A binder for this nuclear transport factor 2 family protein from Henriciella must cover a β-sheet where greasy side chains lie among charged and polar ones, shielding the former from water without leaving the latter unpaired.

Target sequence: MSRETLKAVGETLVAANNDGSYKKLIDTIYDADCVSVESAPPPGGSAEAHGVEAIKGKWAWWEDNHDVHDTAAAGPYLHGEDRFGVVFSIDVTNKASGERVKMQEIALYTVKNGKIVREEFFY

Starting design, a 68-residue minibinder: DEELDEELEDNDAFIRAVQEAIDRSERERGRSRSPETKRRYARQIRALRQLLRALQRENERRRRRRRR

Every structure and effect described here comes from computational prediction, not measurement. Each candidate carries edits to the incumbent, the best binder so far.

Problem: What is the expected affinity change for phenylalanine 14 to asparagine with glutamate 58 to tyrosine?

Solution: A predicted decrease; the incumbent stays. In helix 1, Asn14 hydrogen-bonds to target His79 but loses the ring's packing against Gly85, Ile106 and Leu108. In helix 2, Tyr58 forfeits a salt bridge to target Arg83 and a hydrogen bond to His79. Either edit could be responsible.

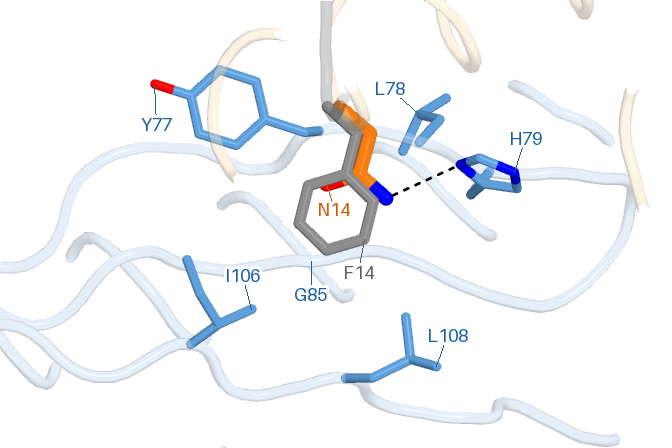
Phenylalanine 14 (gray) to asparagine (orange), with target Tyr77, His79 and Ile106 (blue). Each close-up shows one of several predicted models, with close polar atoms joined by dashes; some don't hold up in repeat predictions, and the text doesn't count them.

Problem: Is glutamate 7 to glutamine predicted to help binding, hinder it, or neither?

Solution: Neither, really, so it is dropped. This helix 1 position still touches target Gly80 and sheds a like-charge pairing with Glu81, but binder Glu3 now approaches that same carboxylate.

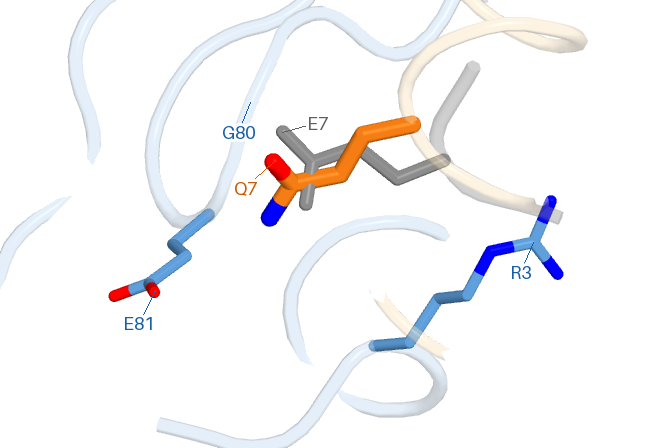
Glutamate 7 to glutamine, with target Gly80 and Glu81.

Problem: Predict the consequence of asparagine 11 to tyrosine with arginine 40 to proline for target engagement.

Solution: Probably weaker engagement; neither is kept. Tyr11, in helix 1, loses hydrogen bonds to target His79 and the Gly80 backbone. Pro40 loses contact with target Glu99 and Val101 and, lacking an amide hydrogen, may unsettle helix 2.

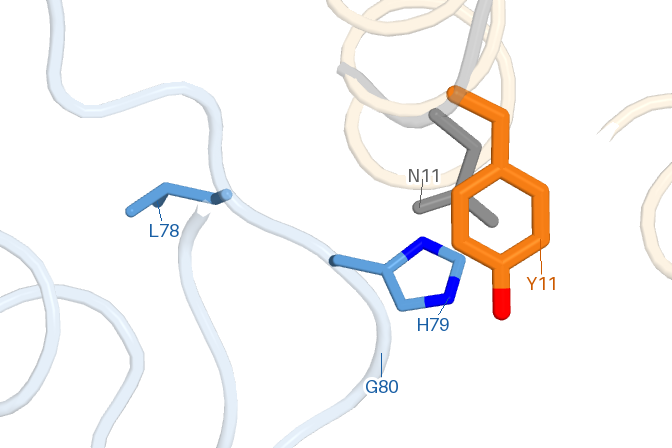
Asparagine 11 to tyrosine, with target His79 and Gly80.

Problem: Could leucine 55 to asparagine boost predicted affinity?

Solution: No, it likely reduces it, and Leu55 remains in helix 2. Both side chains lie against target His79, and asparagine adds a hydrogen bond, which perhaps fails to repay the cost of stripping water from an amide.

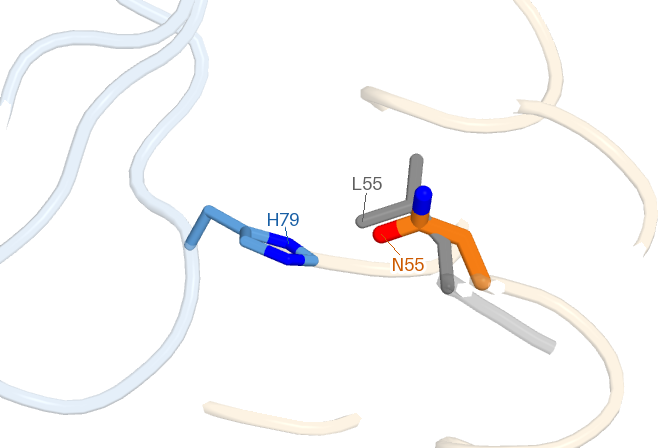
Leucine 55 to asparagine, with target His79.

Problem: Does modelled binding survive arginine 40 to methionine intact?

Solution: Yes, about intact, though the incumbent stands. Met40 still covers target Val101 without the salt bridge to Glu99, suggesting that this charge pair is dispensable.

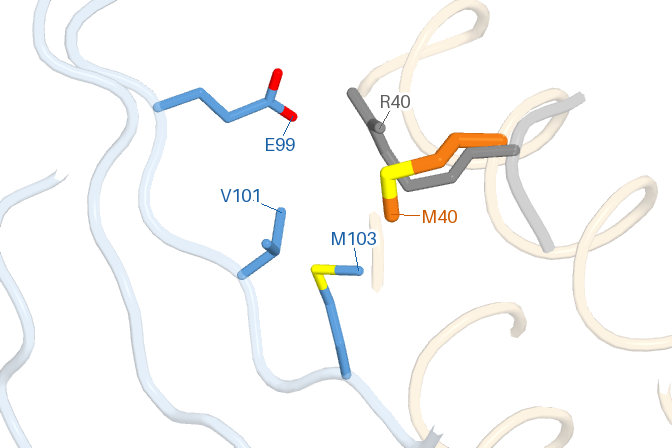
Arginine 40 to methionine, with target Glu99 and Val101.

Problem: What is the expected affinity change for alanine 54 to arginine?

Solution: A predicted increase, making this the incumbent. Ala54, in helix 2, has no steady partner, whereas arginine reaches target Glu120. The new salt bridge apparently outweighs the nearby positive charge of target Arg83. Binder Ala47 also settles against target Phe122.

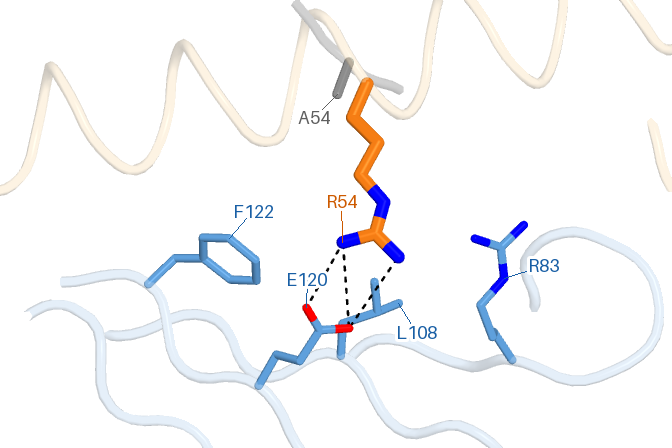
Alanine 54 to arginine, with target Arg83 and Glu120.

Problem: What is your verdict on asparagine 11 to histidine with glutamine 44 to valine: a help, a hindrance, or neither for predicted binding?

Solution: Neither, and both are set aside. His11 stays against target His79, and Val44, in helix 2, against target Tyr123. Hydrogen bonds to the target backbone at Gly80 and Gln104 disappear, possibly offset by new packing elsewhere, including binder Phe14 against target Leu108.

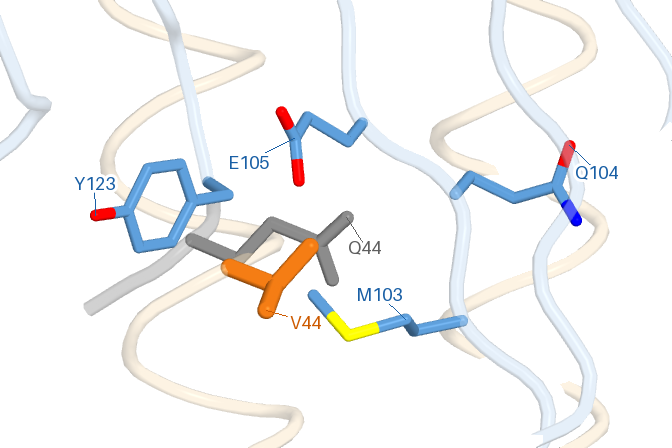
Glutamine 44 to valine, with target Met103, Gln104 and Tyr123.

Problem: Predict how phenylalanine 14 to methionine affects target engagement.

Solution: Probably no real change; Phe14 stays. Methionine lets go of target Ile106 but still covers Tyr77, His79 and Gly85, so a large nonpolar side chain may suffice without a ring.

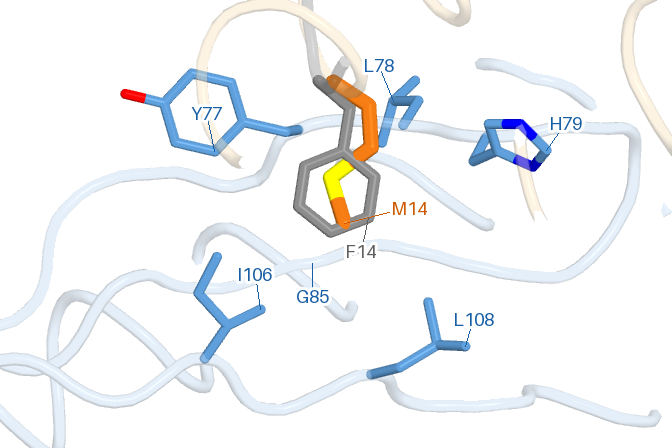
Phenylalanine 14 to methionine, with target Tyr77, His79 and Gly85.

Problem: Could arginine 24 to histidine with leucine 48 to alanine boost computed affinity?

Solution: No, it likely falls, and both are discarded. His24, in helix 1, trades a hydrogen bond to target Gln104 for contact with Met103. Ala48, in helix 2, loses target Phe122 and only grazes Ile106. That lost packing is a plausible cause, though not isolated here.

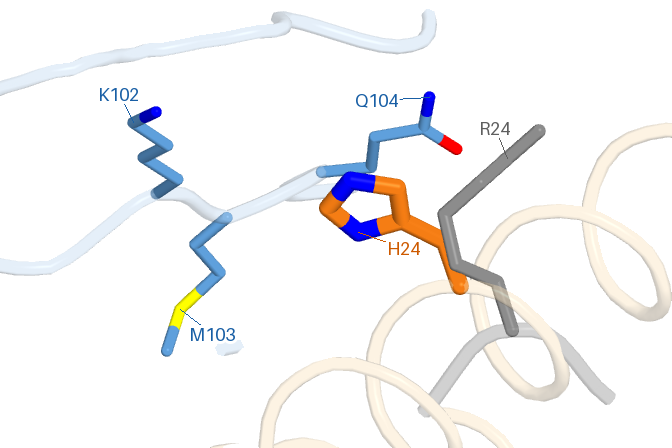
Arginine 24 to histidine, with target Met103 and Gln104.

Problem: Does predicted binding survive asparagine 11 to arginine with alanine 21 to valine?

Solution: Yes, and it improves; both edits enter the incumbent. In helix 1, Ala21 merely brushes the sheet, whereas valine rests against target Val87, Gln104 and Ile106. Arg11 retains contact with target His79 but loses the Gly80 backbone hydrogen bond. This candidate alone cannot apportion the credit.

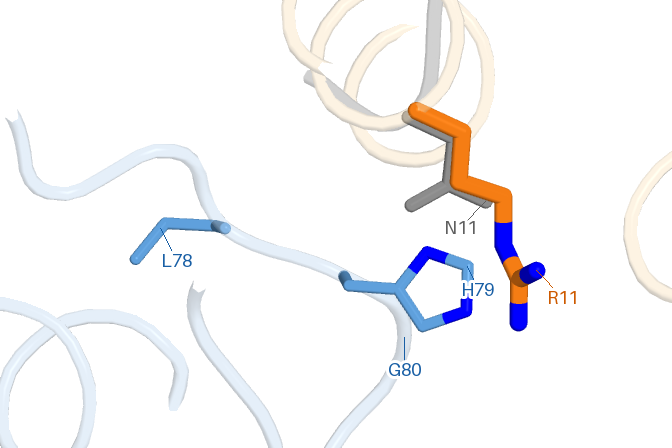
Asparagine 11 to arginine, with target His79 and Gly80.

Problem: What affinity change is expected for leucine 48 to histidine?

Solution: None to speak of, so Leu48 remains. Histidine preserves packing with target Ile106 and Phe122 and hydrogen-bonds to the latter's backbone. Meanwhile binder Gln44 loses its hydrogen bond to the target backbone, perhaps an even trade.

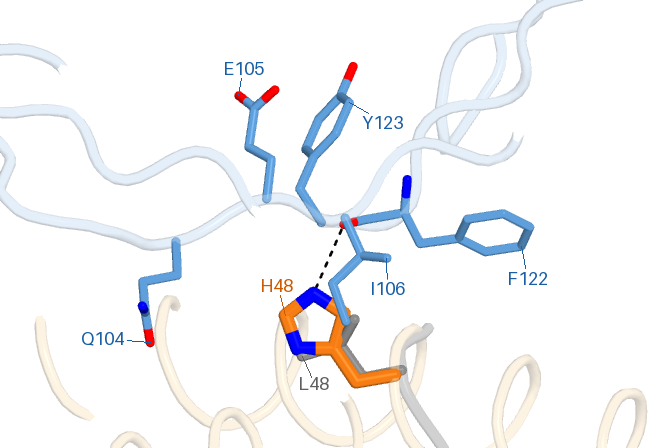
Leucine 48 to histidine, with target Ile106 and Phe122.

Problem: Is glutamate 58 to valine a help, a hindrance, or neither for modelled binding?

Solution: A hindrance; Glu58 is retained. Valine touches target His79 but can neither hydrogen-bond to it nor pair with Arg83, which suggests that this polar spot favors a carboxylate.

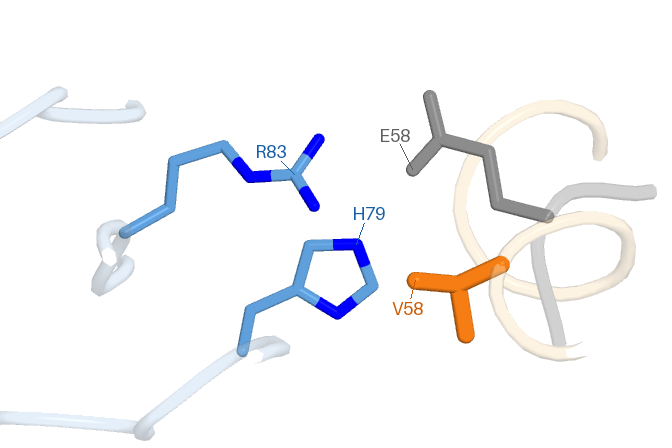
Glutamate 58 to valine, with target His79 and Arg83.

Problem: Predict the consequence of glutamate 7 to glutamine with leucine 48 to histidine.

Solution: Probably weaker engagement, leaving the incumbent in place. Gln7 still touches target Gly80, and His48 repeats its hydrogen-bond trade. Each edit looks neutral in its earlier candidate, and the contacts do not explain the decline.

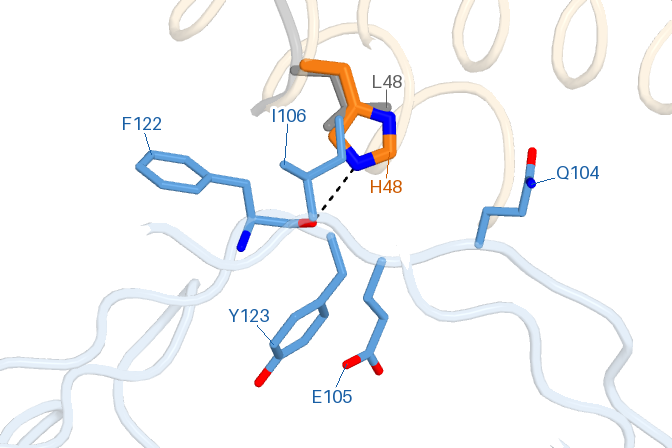
Leucine 48 to histidine, with target Gln104, Ile106 and Phe122.

Problem: Could arginine 11 to asparagine with glutamine 44 to serine raise predicted affinity?

Solution: No, it likely stays level, and the incumbent holds. Asn11 regains the backbone hydrogen bond to target Gly80, while Ser44 keeps target Tyr123 but loses Met103 and Gln104. Arg11 seems dispensable, pointing to Val21 as the source of the earlier gain.

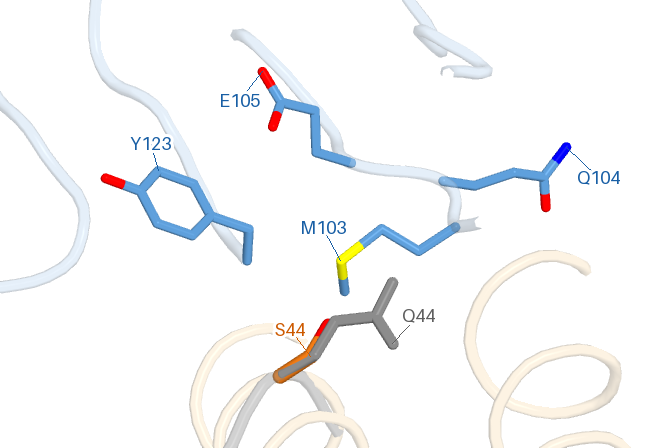
Glutamine 44 to serine, with target Met103, Gln104 and Tyr123.

Problem: Does computed binding survive alanine 47 to asparagine?

Solution: Yes, essentially unchanged; the edit is not adopted. Ala47, in helix 2, skims target Ser39, Phe122 and Tyr123. Asparagine hydrogen-bonds to that tyrosine's backbone, while binder Gln44 slips off target Met103.

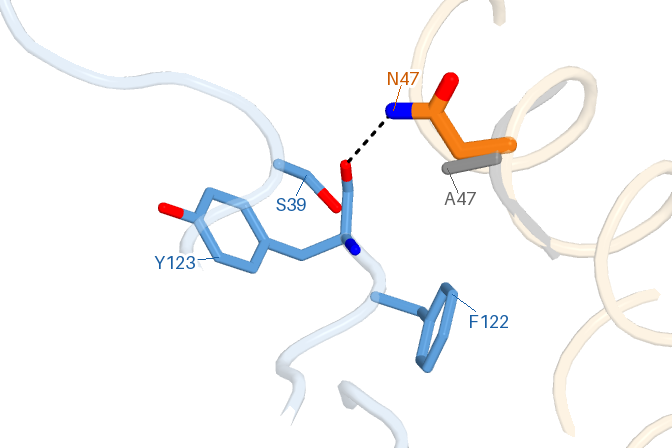
Alanine 47 to asparagine, with target Ser39, Phe122 and Tyr123.

Problem: What is the expected affinity change for glutamate 7 to glutamine alone in the present incumbent?

Solution: A predicted decrease, so Glu7 stays. Both residues touch target Gly80, leaving no explanation in the contacts. Unlike in the starting design, binder Glu7 is not close to target Glu81, so there may be no repulsion left to relieve. This edit could also explain the decline when paired with His48.

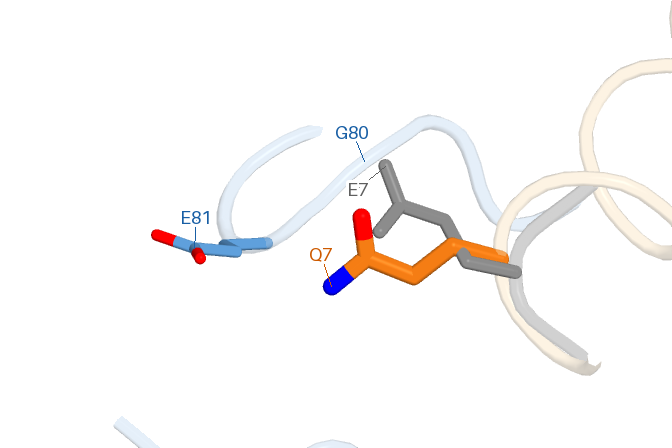
Glutamate 7 to glutamine, with target Gly80 and Glu81.

Problem: Is glutamine 44 to serine alone predicted to help binding, hinder it, or neither?

Solution: Neither, really, and Gln44 remains. Serine keeps target Tyr123 but gives up Met103 packing and the Gln104 backbone hydrogen bond, which apparently contribute little. With Ser44 neutral by itself, the case for Val21 over Arg11 strengthens.

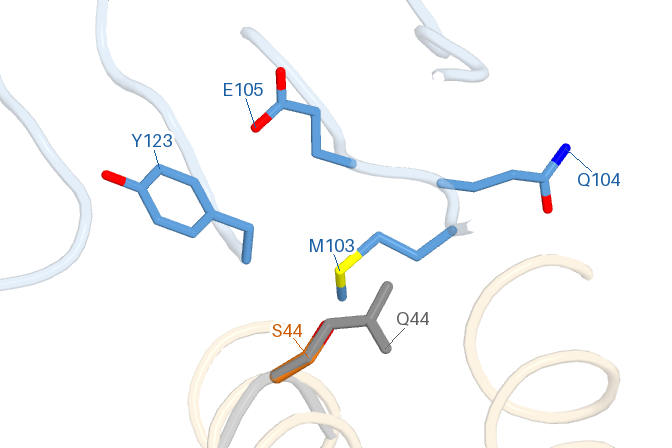
Glutamine 44 to serine, with target Met103, Gln104 and Tyr123.

The best design carries alanine 54 to arginine, asparagine 11 to arginine and alanine 21 to valine. It is predicted to bind better than the starting design, through a confidently modelled interface.

Final sequence: DEELDEELEDRDAFIRAVQEVIDRSERERGRSRSPETKRRYARQIRALRQLLRRLQRENERRRRRRRR

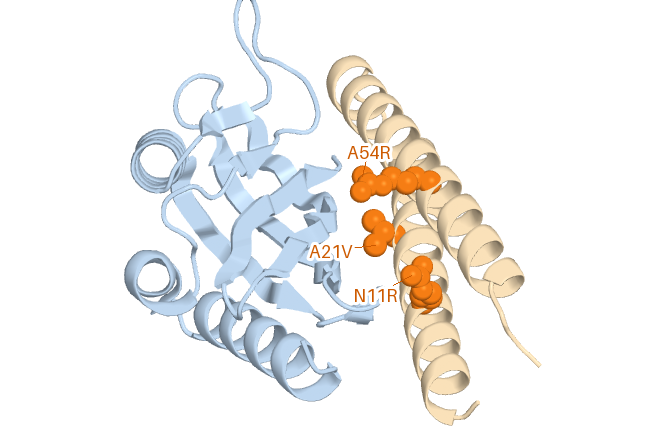
The final complex, with the target pale blue, the binder pale orange and the changed side chains as orange spheres.

The predictions favor nonpolar cover for the target's sheet around Tyr77, Val87, Ile106 and Phe122. On the binder, that means a large hydrophobic side chain at 14 (phenylalanine or methionine), probably valine over alanine at 21, and enough bulk at 48 (leucine or histidine). Binder Val18 and Leu51 share this patch but are untested. Against target His79, position 55 does better with leucine than asparagine.

Around that core, the predictions favor charges: binder Arg54 for target Glu120, binder Glu58 for target His79 and Arg83, and, for unclear reasons, binder Glu7 in the final design. Binder positions 11, 40, 44 and 47 tolerate some variety. Avoid trading packing for a hydrogen bond or removing the carboxylate at 58, and be wary of Asn14, Ala48 and Pro40, each seen only in a paired edit with weaker predicted binding.